# Changing a minibinder against a DUF695 domain-containing protein

The target is a DUF695 domain-containing protein from Planctomycetia.

Target sequence: MSEEYRVVIPDEVFAVLEWTEDDLPAICVVNQSLANFDPKIVFAWHLSIIVDCAELADNGMPTLDENVILDQIGDHFDENIKADGNALFLARITWNGTRQFLYRVYDPKVVNAFLTDIIQNDKHIRPFDFRMELDKDWEFANYYLKHWET

Starting binder: MIPYEAFVNLRNKANLERELKKMLRVAEKLLEENPDYVVELEIEEDENGTVSLELTIYDDDDEEEQ

Computed backbone of the complex, before any changes:
């Protein structure tokens, strides 16, 4: 018998962080509304999707045209991964020719099936890898959320 | 209850050794803390060269039924 939680998914509130990593610019967009979100145990899975960019400026950032494509990819991920309240958007990081999408996930099997279908059937616009792992204490997420908790 | 589980999907085999080493380090840490844990690792490669890894670590003495 499954546990029933009443979960209210908060409106997304974005903050932007910029820094330099390995002498290249990095930009992170984080969903600050998750800093005080409960119940955290419902979204116990940490999902990281790393998409390879095709067109880059000299500093490793995507060109304006590439950014449009990456935004379309992100919208597709959002539509399918967040469907039916199965995930919370955590963050998006752009650095050194990659765009990383981070989510907190309830049912990992649904997400794994979606992403694997894209990869195995060669449906991807840009190549990507993903990693999804159990993180009941939100340790991976708290790394990003601590920048904004004050 | 499963103490740890991970799914990794790699389009490039060059990253396989690195990801396996990460998984083994997690397993080593958990087994040191809880020697009764069981480690299951599944590896699959498709015809396009994509590698799927699945790591599950659980307690064999205990059918975690909640």

All structures and outcomes here are computed by a prediction model, not measured in an assay.

## E5L and E19Q

What happens when the binder gives up two negative charges through E5L and E19Q? The pair is predicted to be harmful. In the starting design, binder Glu5 rests against target Trp45 and forms a backbone hydrogen bond with target Leu134, while binder Glu19 makes a salt bridge with target Arg131. The model cannot place the mutant reliably. Losing the salt bridge is a plausible cause, but either change could be responsible, and neither is kept.

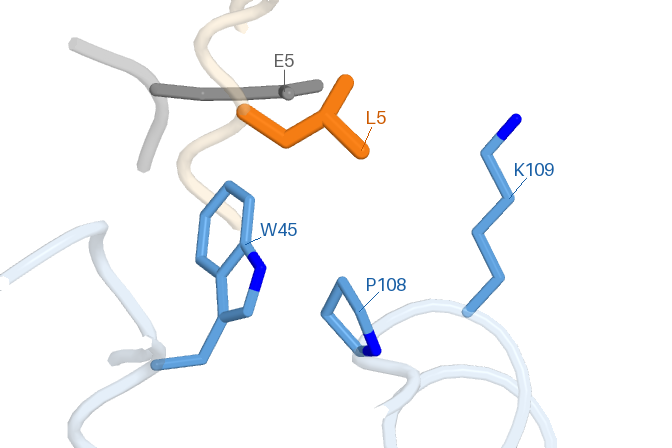
E5L beside target Trp45, Pro108 and Lys109, with the old side chain gray, the new one orange and target residues blue. These views use one predicted model apiece and draw its polar contacts as dashes; the text counts only contacts that most of the models share.

## I2D

How does I2D, near the binder's N terminus, fare? Predicted affinity falls. Binder Ile2 hydrogen-bonds through its backbone to target Lys136, whereas the mutant's placement is uncertain. Aspartate has the same backbone atoms, so that contact does not explain the result. Ile2 stays.

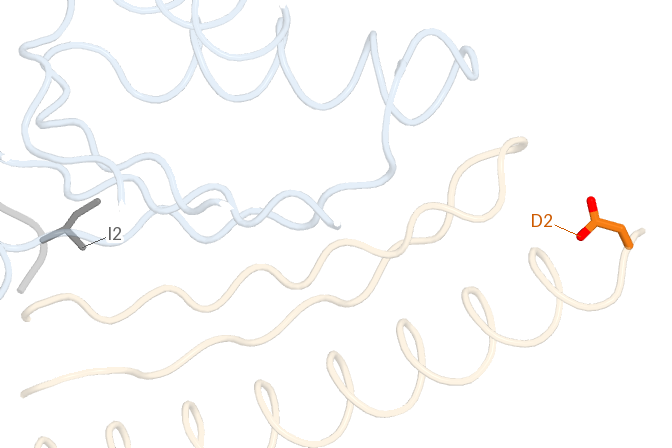
I2D, with the mutant laid onto the earlier design's pose.

## V8F

What does the larger side chain of V8F do in the binder's first strand? The mutant is less likely to bind, by the model. Binder Val8 lies against target Arg131, and with phenylalanine no dependable complex emerges. The ring may be too bulky for a space that suits valine. The starting design remains the best design so far.

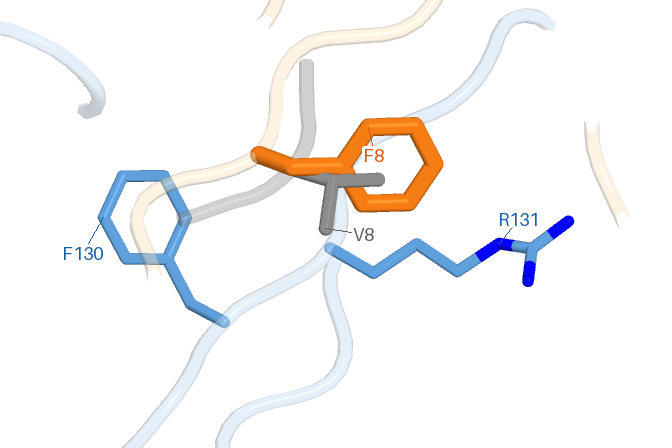
V8F with target Phe130 and Arg131.

## R11K

Does R11K, which trades one positive residue for another, matter? It is predicted to boost binding greatly. From a binder loop, Arg11 forms a salt bridge with target Asp52, touches target Pro127 and hydrogen-bonds through its backbone to target Asp129. Lys11 keeps all of this, settles against Asp52 and adds a salt bridge with Asp129. Binder Tyr4 also gains a hydrogen bond to target Arg131. Lysine's compact charged tip probably fits better between the two carboxylates. R11K is carried forward.

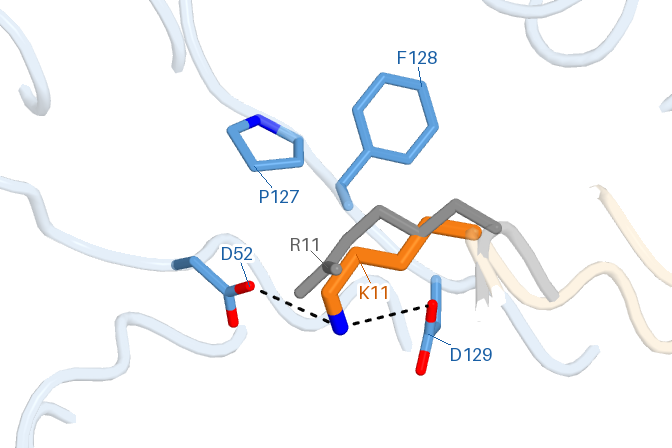
R11K with target Asp52, Pro127, Phe128 and Asp129.

## E5P

What if E5P puts proline into the binder's first strand? The mutant comes out far behind in the prediction. Binder Glu5 pairs its backbone with target Leu134 and touches target Trp45, but the proline version has no trustworthy placement. Proline lacks an amide hydrogen and restricts the backbone, so it likely disrupts the pairing of strands. Glu5 stays.

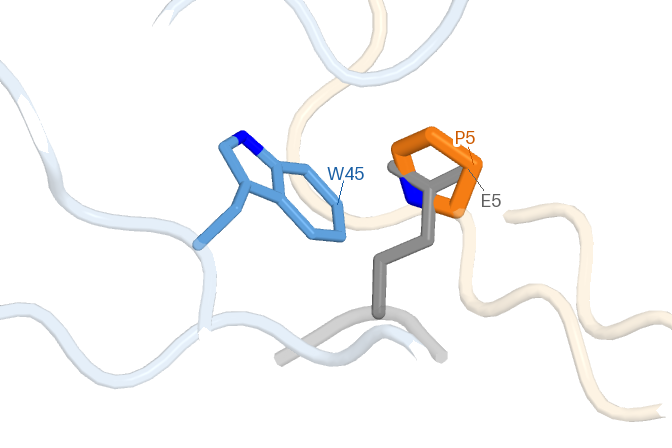
E5P with target Trp45.

## N9F

How does the target respond to the aromatic ring of N9F? Predicted binding is about unchanged. Binder Asn9 contacts target Ile119 and Phe130, while Phe9 contacts target Thr116 and Phe130, and binder Phe7 picks up packing against target Met132. The backbone hydrogen bond to Phe130 survives, and it may matter more than the side chain does. The change is not kept.

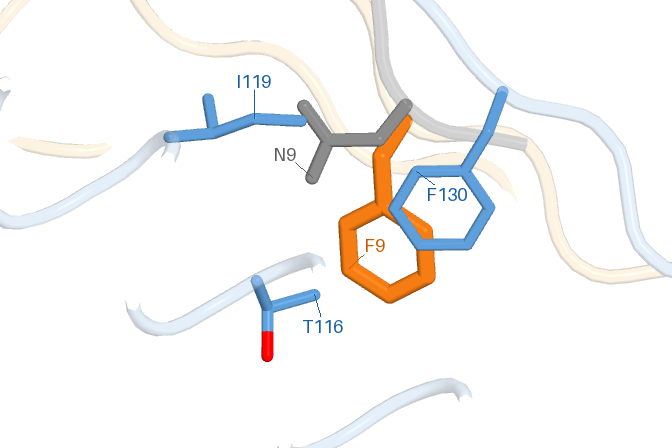
N9F with target Thr116, Ile119 and Phe130.

## P3I

What comes of replacing a binder loop proline through P3I? The change is predicted to be harmless, with no real gain. Proline and isoleucine alike only graze target Leu134, which suggests that this position contributes little to the interface. Pro3 stays.

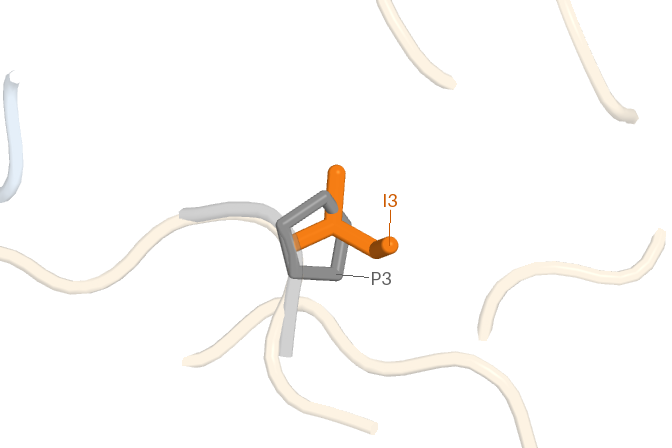
P3I in close-up.

## E19Y

What does E19Y do in the binder's first helix? Predicted affinity falls steeply. Binder Glu19 offers a negative charge to target Arg131, and with tyrosine the model finds no convincing complex. The neutral ring cannot form that salt bridge, and its bulk may also interfere. This agrees with the earlier mutant containing E19Q, and Glu19 is retained.

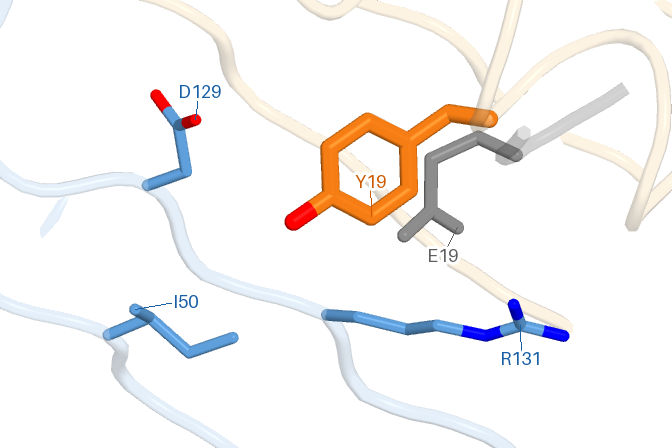
E19Y with target Ile50, Asp129 and Arg131.

## K22R

And K22R, one turn along the same helix? This change is predicted to be helpful. Binder Lys22 hardly reaches target Arg131, whereas Arg22 lies against it and forms a salt bridge with target Glu133. Two positive charges now sit close together, and binder Tyr4 loses its hydrogen bond to Arg131. Flat guanidinium groups can stack, however, and the new salt bridge appears to outweigh the costs. K22R joins R11K in the best design so far.

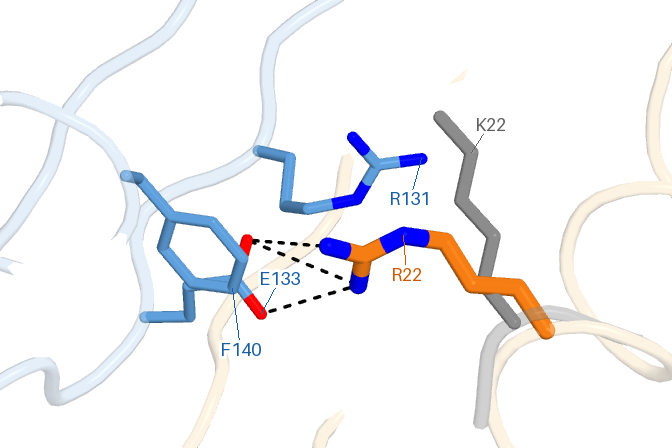
K22R with target Arg131, Glu133 and Phe140.

## L10Y and R22Q

What follows when L10Y and R22Q arrive together? They are predicted to diminish binding severely. Binder Leu10 sits against target Asp129, and binder Arg22 engages target Arg131 and Glu133. The mutant cannot be positioned with confidence. Glutamine lacks the charge for a salt bridge, and tyrosine may crowd the strand, but their effects cannot be separated here. Both are dropped.

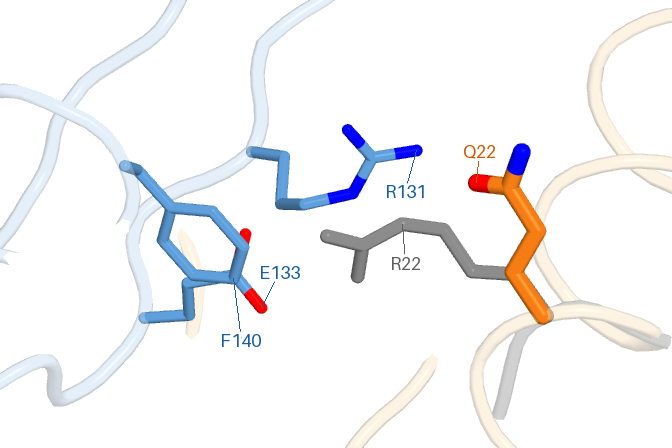
R22Q with target Arg131, Glu133 and Phe140, the mutant laid onto the earlier design's pose.

## F7I

What happens when F7I swaps a ring for a branched side chain? The mutant comes out roughly level in the prediction. In the best design so far, binder Phe7 touches target Trp45, Pro108 and Asn112. Ile7 loses these contacts but keeps the backbone hydrogen bond with target Met132, while binder Asn9 loses touch with target Ile119. The lost packing costs surprisingly little, perhaps because isoleucine suits a strand. Phe7 stays.

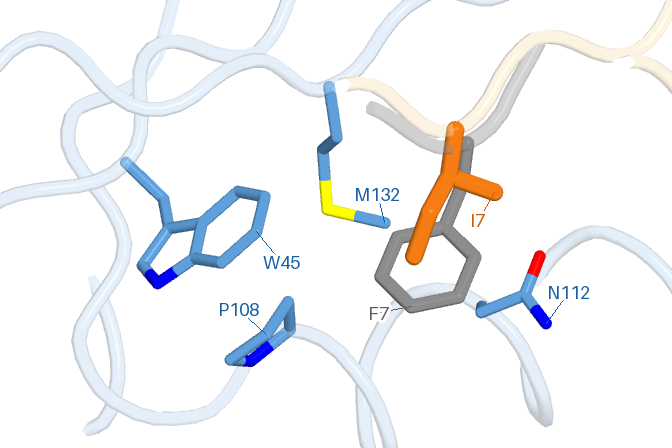
F7I with target Trp45, Pro108, Asn112 and Met132.

## L10N

How does the smaller, polar side chain of L10N fare? By the model, this mutant is far less likely to bind. Binder Leu10 leans on target Asp129, and with asparagine no reliable arrangement is found. That contact alone hardly explains so large an effect. Leucine may steady the end of the strand and so position binder Lys11. It is retained.

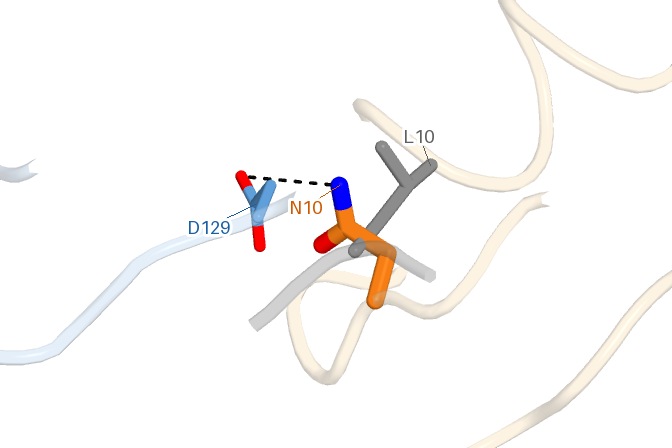
L10N with target Asp129.

## R22M

What about R22M, which leaves a long side chain without a charge? It is predicted to be very harmful. Binder Arg22 meets target Arg131 and Glu133, but the mutant docks differently, with Met22 against target Ile9, Gly85 and Leu88. Losing the salt bridge may contribute, although the earlier lysine held the original pose without it. A positive charge may help here in itself, or methionine may favor a more hydrophobic patch. Arg22 stays.

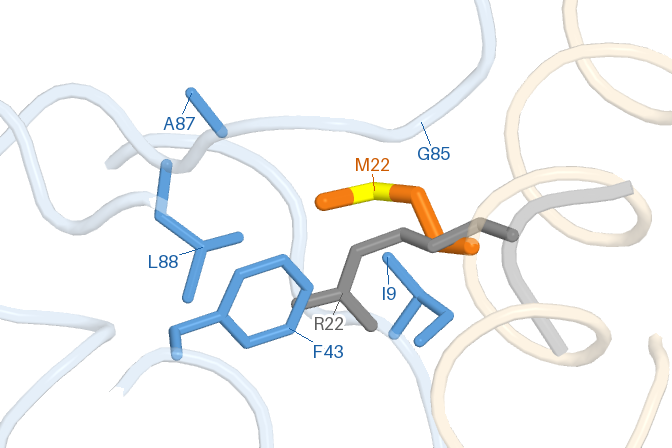
R22M with target Ile9, Phe43, Gly85, Ala87 and Leu88, the old binder laid onto the mutant's pose.

## N9G and R18H

What do N9G and R18H do together? The mutant comes out ahead in the prediction. Binder Gly9 gives up asparagine's packing against target Ile119 and Phe130 but preserves the backbone hydrogen bond with Phe130. Binder position 18, in the helix, has no consistent contact with the target as either arginine or histidine. The contacts do not explain the gain, and neither change can be credited alone. Both enter the best design so far.

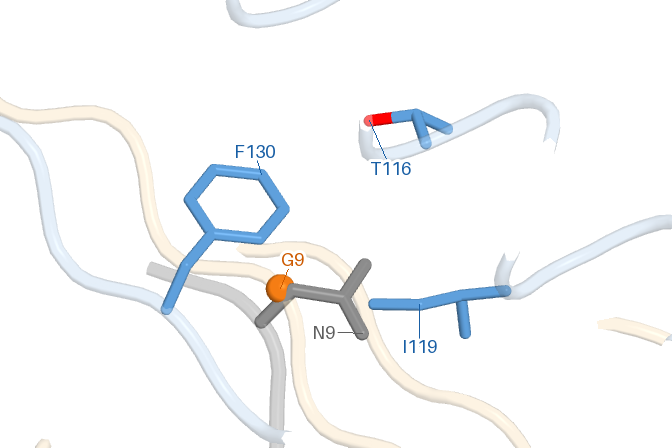
N9G with target Thr116, Ile119 and Phe130.

## E5Q

Does removing a charge through E5Q make a difference? Predicted affinity holds about steady. Like glutamate, binder Gln5 rests against target Trp45 and pairs its backbone with target Leu134. The charge therefore seems dispensable, which supports a backbone explanation for E5P. The change is not adopted.

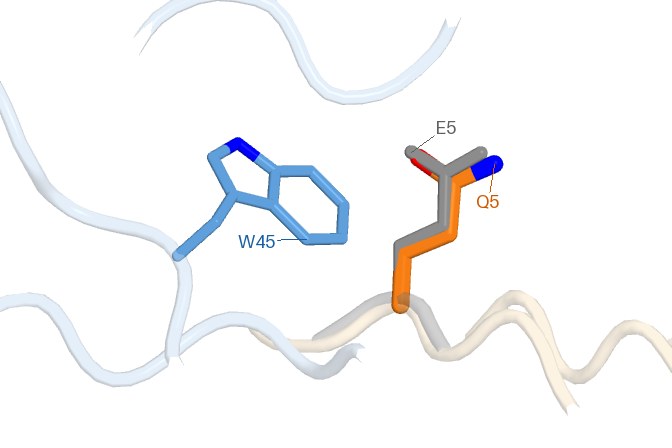
E5Q with target Trp45.

## F7M

How does the flexible side chain of F7M compare with the ring? The change is predicted to be neutral. Binder Met7 still reaches target Trp45, Pro108 and Asn112, and it keeps the backbone hydrogen bond with target Met132 while losing the packing against that residue. Taken with F7I, this suggests that several hydrophobic shapes serve here. Phe7 remains.

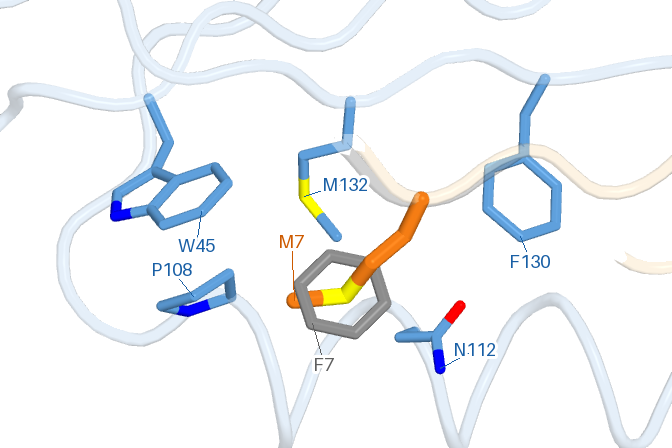
F7M with target Trp45, Pro108, Asn112, Phe130 and Met132.

## Y4D

What does Y4D do at the start of the binder's first strand? It is predicted to diminish binding sharply. Binder Tyr4 lies against target Glu133 and hydrogen-bonds to it, while the mutant has no credible docking arrangement. Aspartate removes the ring and brings a negative charge near that glutamate, so lost packing and repulsion are both plausible causes. Tyr4 stays.

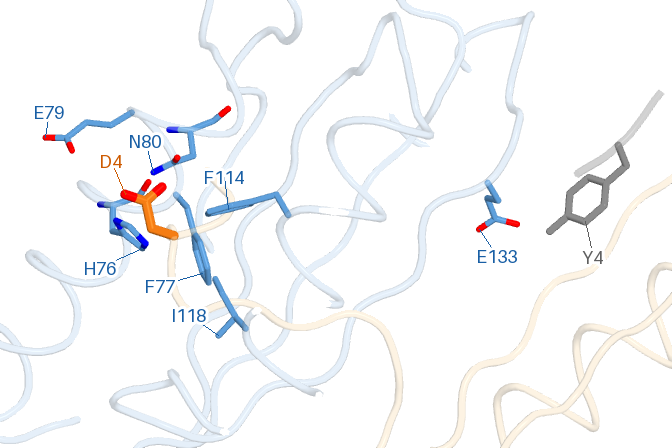
Y4D with target His76, Phe77, Glu79, Asn80, Phe114, Ile118 and Glu133, the mutant laid onto the earlier design's pose.

## The resulting design and what the target wants

The best design overall carries N9G, R11K, R18H and K22R. It comes out far ahead of the start in the prediction, and its interface is modelled with confidence.

Final binder: MIPYEAFVGLKNKANLEHELKRMLRVAEKLLEENPDYVVELEIEEDENGTVSLELTIYDDDDEEEQ

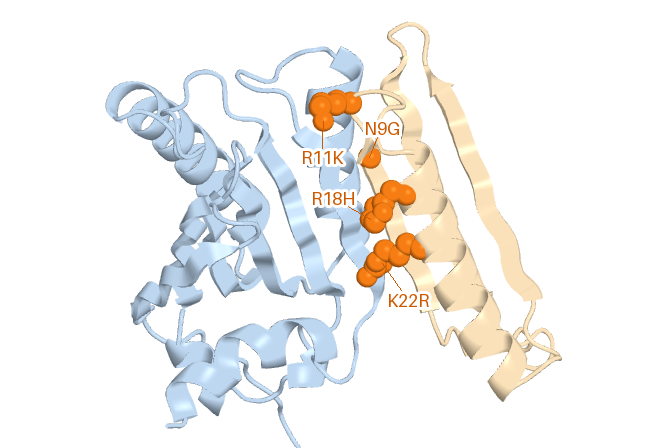
The final complex, with the target pale blue, the binder pale orange and the side chains that differ from the start as orange spheres.

The predictions favor a binder strand whose backbone at positions 5, 7 and 9 pairs with target Leu134, Met132 and Phe130. These binder positions allow some variety: glutamate or glutamine at 5, phenylalanine, isoleucine or methionine at 7, and asparagine, phenylalanine or glycine at 9, the last tested only alongside R18H. Their neighbors appear more selective, with binder Tyr4 favored against target Glu133, the compact Val8 against target Arg131, and the aliphatic Leu10 against target Asp129.

Around that strand, the predictions favor well-placed charges: binder Lys11 bridging target Asp52 and Asp129, binder Glu19 facing target Arg131, and binder Arg22 reaching target Glu133. In the binder, they argue against aspartate at 2 or 4, proline at 5, a bulky ring at 8, asparagine at 10, and the uncharged replacements tried at 19 and 22.